Nanobody substitutions against a Bacillales lipoyl-binding domain-containing protein

The starting design is a 125-residue nanobody (VHH) that sits along a strand of its target, a lipoyl-binding domain-containing protein from Bacillales. All structures and binding effects here are computed, and none of these nanobodies has been made or assayed.

Target, possibly one domain of the full protein: MKVRYEIISPYHGVITRVLSSPYSYIYEGESVCLIKTENALVEIKADLSGSIESLYVKQGEVVAPGKVLATIEEDFLSVNAGSD

Starting design: EVQLVESGGGLVQPGGSLRLSCAASGFTVSTYSIAWFRQAPGKEREGVSGIRIDRALAYYADSVKGRFTISSDNAKNTVYLQMNSLRPEDTAVYYCARSDRPRGRTLEPSEFDYWGKGTLVTVSS

Modelled complex:
């Protein structure tokens, strides 16, 4: 079964930095972007390793909970790394 | 007591849209993997989409990617499945489920511990 993964914002806030790019590889635990919330500057980290298919946000963009930030295609070699 | 209550099913024409709701009680949805499954007559239950809010992750079976969107309203402790561009093959009873697994990002029914009673979606002309 093929499963597609989206990294979504848990917060209301503003994108202050984008730390990844389309078609680049990202490892579990690496930051995708920074969000300035009402209370804090928060790193949004990848929960799996893989290739970023798309990025849907840019610096200065306002985001709400559930906003899709990126899509990741988990590659065949990263299956064990993505299972904790 | 943990409960999951689905609603929003109904009859819709092909190409139409429905939004399903999964109202949770007895736990906080943002700290668990919550997923939608469906079962058509004569078929096995299959995974549709899941969400793990505290890990900033949503995921979809390939058959529904681009048509279905999972989301949540944490203030209402409710998870939603927005279903667009519906097809006759989407006809099924849709179930909401919770996994207690620490790494709950799968769509395997055996990895889910609590289930709602389901809501029927019929896509027909």
């Amino acid at each position: 079964m093929k499963v597609r993964y989206e990294i979504i914002s848990p917060y209301h806030g503003v994108i202050t930095r984008v730390l990844s790019s389309p078609y680049s590889y990202i490892y579990e635990g690496e930051s995708v972007c920074l969000i300035k919330t009402e209370n804090a500057l928060v790193e949004i980290k990848a929960d799996l390793s893989g290739s970023i298919e798309s990025l849907y946000v840019k610096q200065g963009e306002v985001v709400a909970p559930g906003k899709v930030l990126a899509t990741i295609e988990e590659d065949f070699l990263s299956v064990n790394a993505g299972s904790d | 007591e943990v409960q999951l209550v689905e609603s929003g099913g109904g009859l819709v024409q092909p190409g139409g849209s429905l939004r399903l709701s999964c109202a949770a009680s007895g736990f906080t949805v943002s700290t668990y993997s919550i997923a939608w499954f469906r079962q058509a007559p004569g078929k096995e239950r299959e995974g549709v989409s899941g969400i793990r809010i505290d890990r900033a992750l949503a995921y979809y079976a390939d058959s529904v990617k681009g048509r279905f969107t999972i989301s949540s309203d944490n203030a209402k402790n409710t998870v939603y499945l927005q279903m667009n561009s519906l097809r006759p093959e989407d006809t099924a009873v849709y179930y909401c489920a919770r996994s207690d697994r620490p790494r709950g990002r799968t769509l395997e029914p055996s990895e889910f511990d609590y289930w709602g009673k389901g809501t029927l979606v019929t896509v027909s002309s």

Numbering is sequential along each chain, with no antibody scheme. CDR2 and the following framework pair with the target through backbone hydrogen bonds, linking binder A56, A58, Y60 and D62 to target I8, E6, R4 and K2, respectively. Binder R55, D62 and R105 form salt bridges with target D47, R4 and E74. Each variant is built on and compared with the template, the best design so far, and its substitutions carry forward only if it does better.

Variant 1. A58L with Y59G is predicted to bind far more weakly. In the template, A58 rests against target I8 and Y59 against target V3 and Y5. The variant has no reliable pose, so the effects of the larger leucine and the flexible glycine cannot be separated.

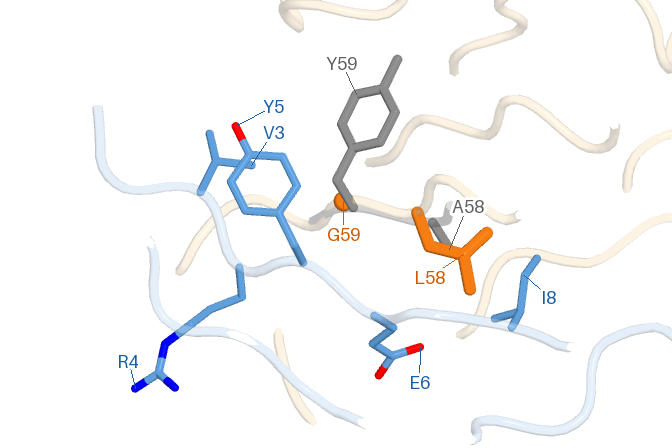
A58L and Y59G overlaid on the template pose near target V3, Y5, E6 and I8, with old side chains gray, new ones orange and target residues blue. These views use one predicted model apiece and draw its polar contacts as dashes; a bond that most other predictions lack is treated as absent in the text.

Variant 2. With T31D and A58T, predicted affinity is much lower. Binder T31, in CDR1, has no consistent target contact, whereas A58 belongs to the paired strand. Crowding by the branched threonine is therefore the likelier cause, although no dependable complex emerges to confirm it.

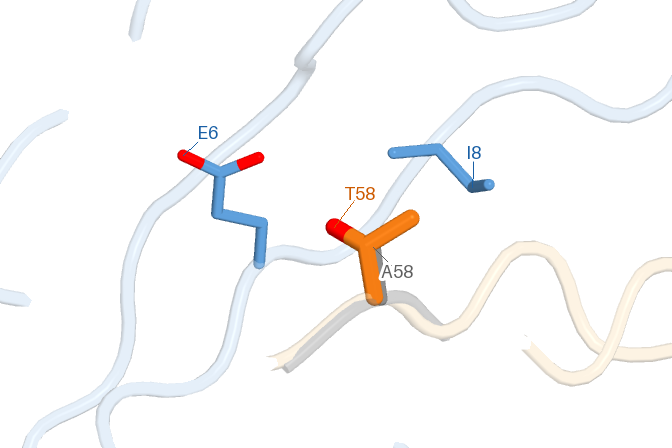
A58T overlaid on the template pose beside target E6 and I8.

Variant 3. I51F and L57W together are predicted to be strongly deleterious. Binder I51 touches target I8, and L57 touches target Y5. Both replacements remain hydrophobic but add large rings that may not fit, and the nanobody can no longer be placed with confidence.

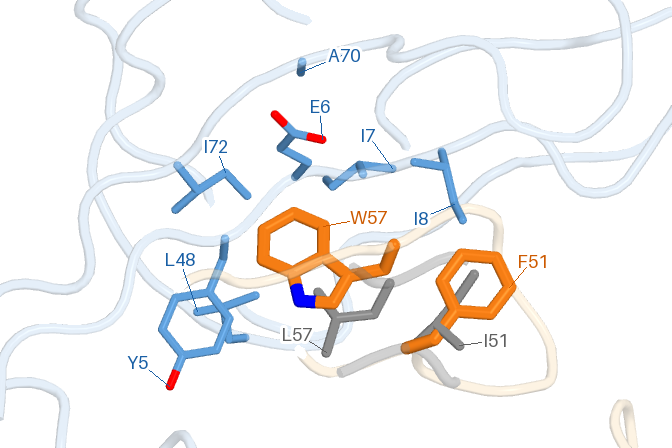
I51F and L57W overlaid on the template pose near target Y5, I7, I8 and L48.

Variant 4. A56Y is predicted to bind more tightly. This CDR2 position keeps its backbone hydrogen bond to target I8 and its contact with P10, while the ring also reaches target Y11 and I44. The gain probably comes from covering more nonpolar surface without disturbing the strand pairing. This variant becomes the template.

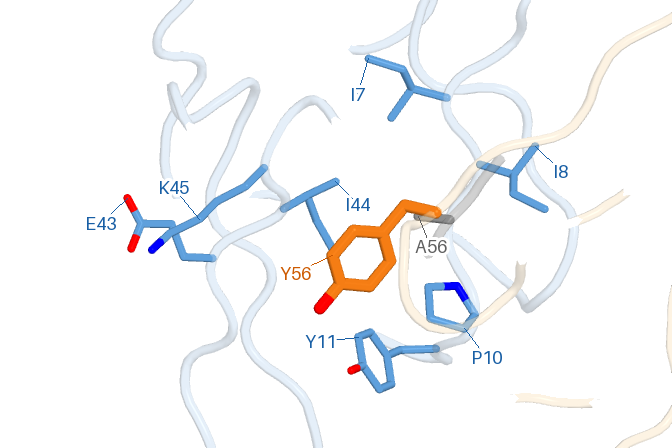
A56Y among target I8, P10, Y11 and I44.

Variant 5. R55K with L57W lowers predicted affinity sharply. Template R55 forms a salt bridge with target D47, and L57 lies against target Y5. Lysine keeps the charge but changes its reach and geometry. Tryptophan is again a suspect, but it is not tested alone and the binding mode is unresolved.

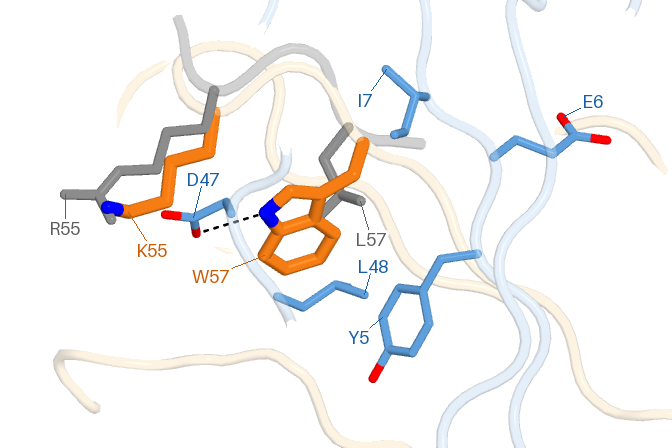
R55K and L57W near target Y5, D47 and L48.

Variant 6. Y59K alone is predicted to be highly deleterious. The tyrosine lies over target V3 and Y5, and the lysine variant finds no convincing pose. A long, positively charged side chain may be poorly suited to this largely nonpolar patch.

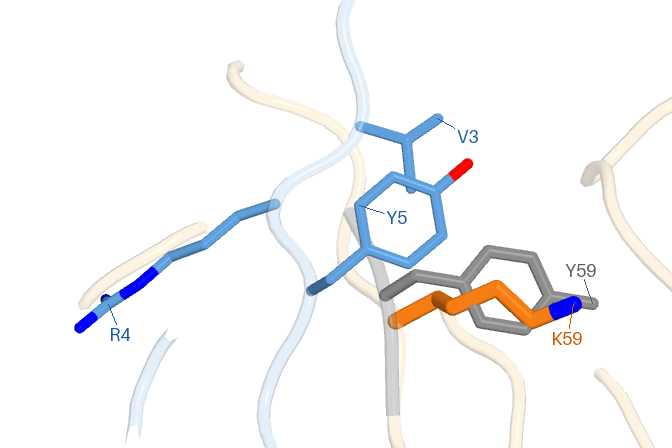
Y59K beside target V3, R4 and Y5.

Variant 7. With A58H and Y59F, the modelled interface deteriorates severely. Phenylalanine removes only a hydroxyl near target V3 and Y5, while histidine puts a ring where a methyl meets target I8. The latter looks more disruptive, though the placement is too uncertain to tell.

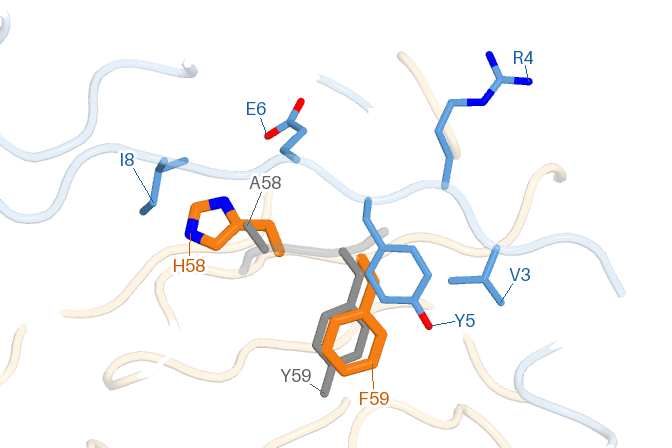
A58H and Y59F along target V3, Y5, E6 and I8.

Variant 8. R105Y, in CDR3, is predicted to bind more weakly. The arginine contacts target Y5, hydrogen-bonds to the D47 backbone and forms a salt bridge with E74. The tyrosine touches target Y5, D47 and L48, hydrogen-bonding to D47 and, through its own backbone, to Y5. Binder L57 also shifts from target Y5 to L48, and D62 stops packing against target K2. The new contacts apparently do not repay these losses and the missing salt bridge.

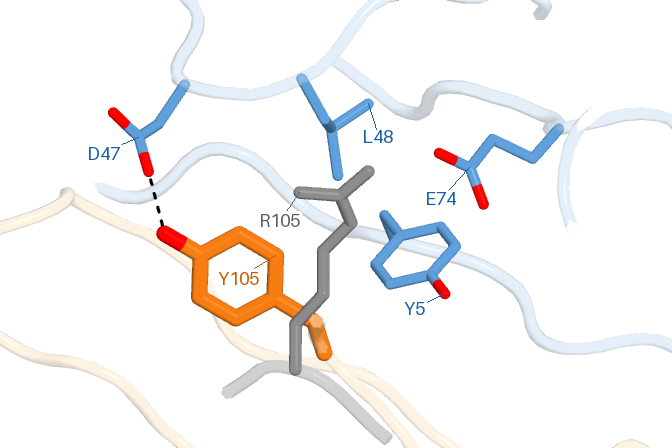
R105Y among target Y5, D47, L48 and E74.

Variant 9. Y56R plus Y59W gives a far lower predicted affinity. The pair removes the ring covering target P10, Y11 and I44 and enlarges the one over target V3 and Y5. Either could explain why no well-defined complex results.

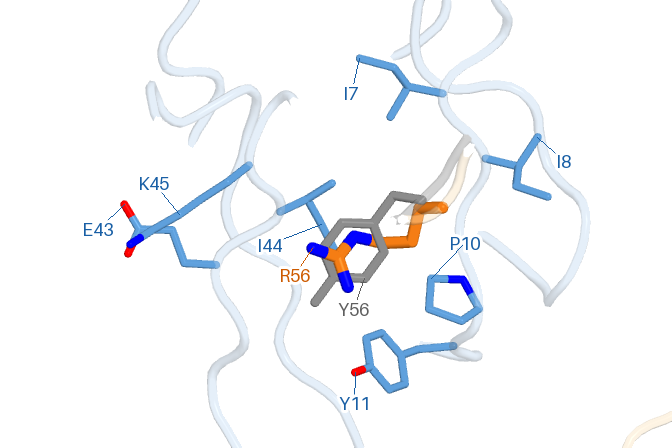
Y56R near target I8, P10, Y11 and I44.

Variant 10. With I53L and Y59S, the modelled interface improves. In CDR2, I53 only grazes target P10, whereas leucine packs against both I8 and P10. Serine gives up target V3 but stays against Y5, so a ring at 59 is dispensable here. Elsewhere, binder Y56 gains a hydrogen bond to target Y11, A61 meets target M1, and D62 recovers its salt bridge with target R4. Neither substitution can take sole credit, and both join Y56 in the template.

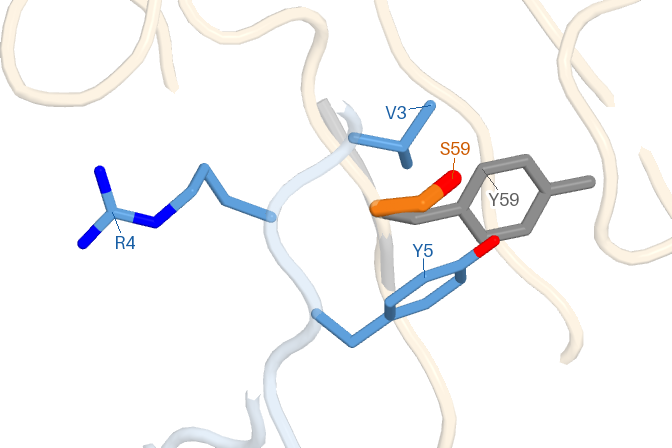
Y59S beside target V3, R4 and Y5.

Variant 11. L57I with R101F is predicted to bind much more weakly. Isoleucine touches target Y5 as leucine does, and CDR3 position 101 has no persistent target contact before or after. The contacts do not explain this loss.

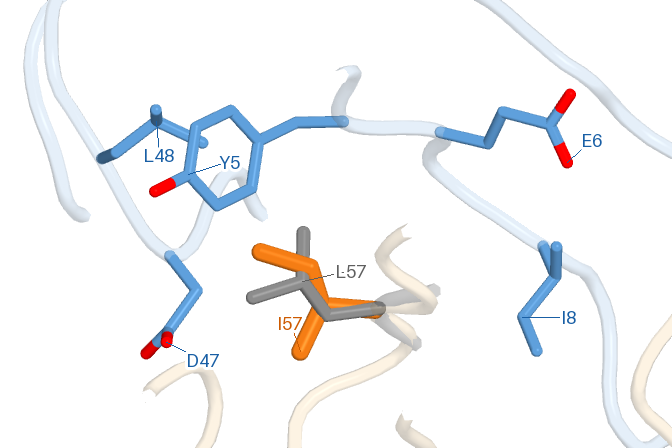
L57I near target Y5, D47 and L48.

Variant 12. For L57Y and R103L, predicted affinity falls steeply. Tyrosine adds bulk at the contact with target Y5, and leucine cannot make the salt bridge that R103 now forms with target E28. Without a trustworthy pose, both explanations remain open.

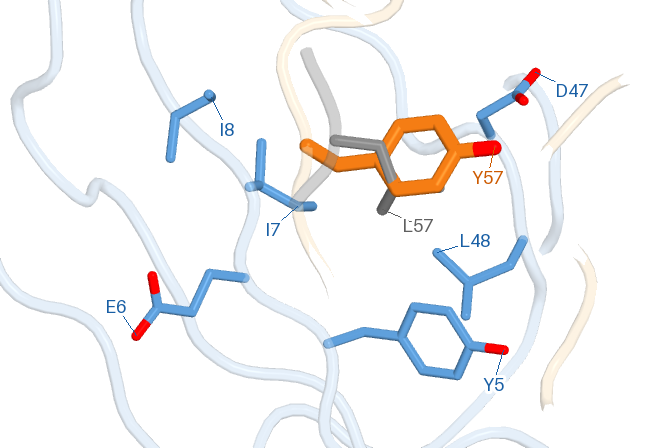
L57Y overlaid on the template pose near target Y5, I7, D47 and L48.

Variant 13. Combining R55Y and L107I is predicted to be strongly deleterious. Position 55 loses the charge that complements target D47, and CDR3 residue 107, now against target V3, changes its branching. Charge loss is the more obvious explanation, but the variant's position on the target is undetermined.

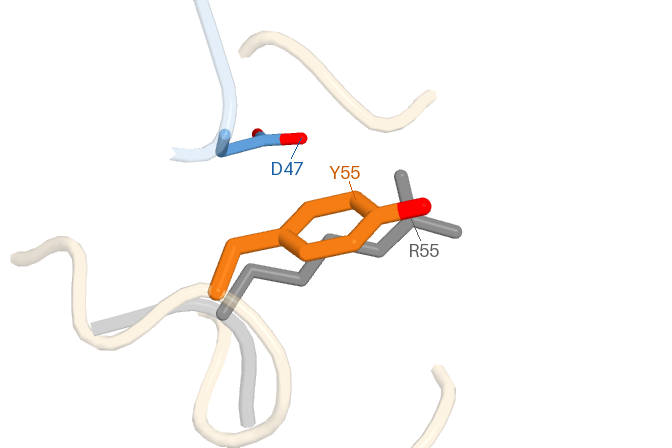
R55Y beside target D47.

Variant 14. A58Y with R105F makes the modelled interface deteriorate greatly. A large ring replaces the methyl beside target I8, and phenylalanine cannot pair with the charge of target E74. Both plausibly contribute, though no clear binding geometry is available.

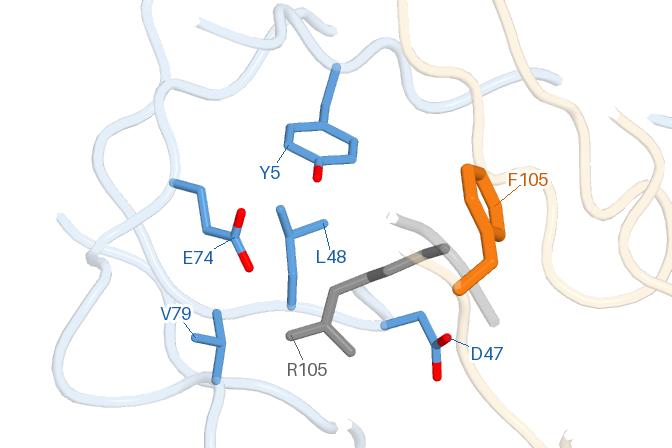
R105F overlaid on the template pose near target Y5, D47, L48 and E74.

Variant 15. A58G by itself is predicted to bind far more weakly. Glycine could in principle keep the backbone hydrogen bond to target E6, yet the variant has no settled pose. The alanine methyl probably matters both for packing against target I8 and for restraining the binder strand.

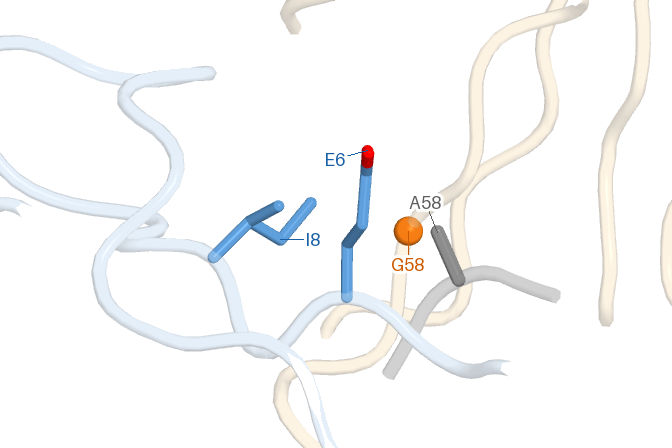
A58G beside target E6 and I8.

Variant 16. L53Y and A58V yield a much lower predicted affinity. Valine keeps the backbone bond to target E6 and the contact with I8. Y53 touches target P10 and hydrogen-bonds to its backbone, but leaves I8. Binder I51 also loses I8, and Y56 loses its hydrogen bond to target Y11. The added bulk seems to loosen the cluster around I8.

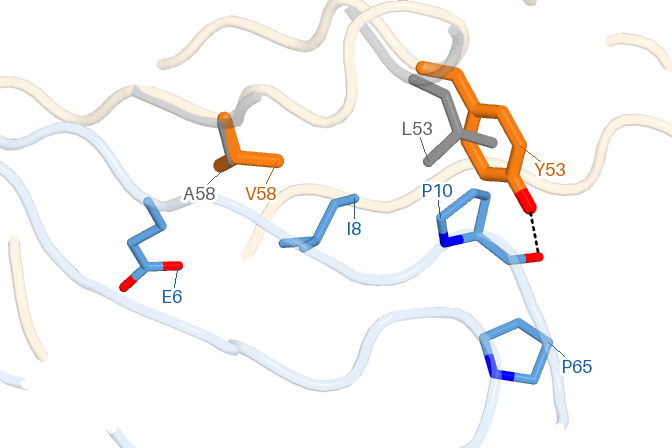
L53Y and A58V near target E6, I8, P10 and P65.

Variant 17. Y56D with R105K is predicted to be severely deleterious. Aspartate puts a short, charged group where the ring covers target P10, Y11 and I44. Lysine keeps the charge facing target E74 but may not reproduce arginine's packing against Y5 and L48. The complex is too uncertain to apportion the loss.

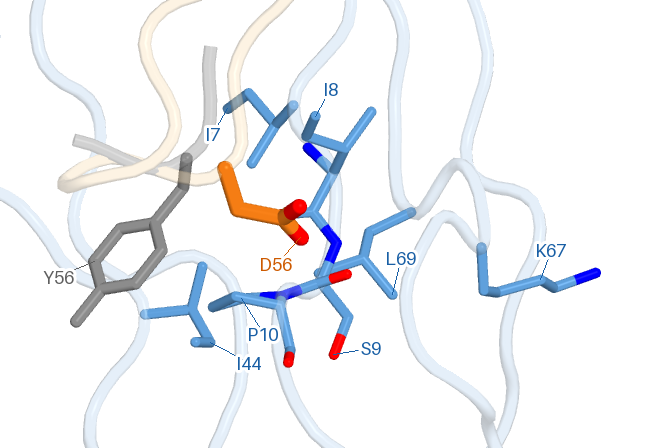
Y56D overlaid on the template pose near target I8, P10 and I44.

The best design overall is variant 10, carrying I53L, A56Y and Y59S. Its predicted binding is far better than that of the starting design, although confidence in its interface is only moderate.

Final design: EVQLVESGGGLVQPGGSLRLSCAASGFTVSTYSIAWFRQAPGKEREGVSGIRLDRYLASYADSVKGRFTISSDNAKNTVYLQMNSLRPEDTAVYYCARSDRPRGRTLEPSEFDYWGKGTLVTVSS

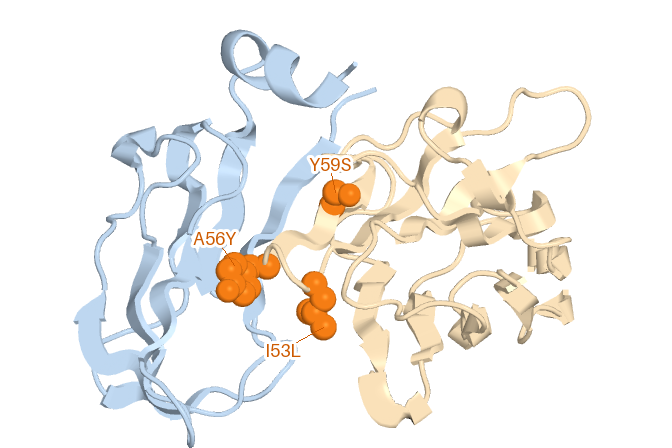
The final complex, with the target pale blue, the binder pale orange and the I53L, A56Y and Y59S side chains as orange spheres.

The predictions favor a binder whose residues 56 to 62 pair, backbone to backbone, with the target stretch from K2 to I8. Alanine suits position 58: glycine is strongly disfavored, and every larger residue tried fares badly, though always alongside another substitution. Aliphatic I51 and L53 complete the packing around target I8. Position 56 has room for bulk, with tyrosine covering target P10, Y11 and I44. Position 59 accepts a small serine, at least together with L53, while lysine there is best avoided.

Around this core, the models favor leucine at 57 against target Y5 and complementary charges: binder R55, R103 and R105 facing target D47, E28 and E74, and binder D62 facing target R4. Of these, only R105 is probed by a single substitution. The predictions argue against trading salt bridges for neutral packing, putting a charge at 56, or crowding the paired strand with rings at 57 and 58.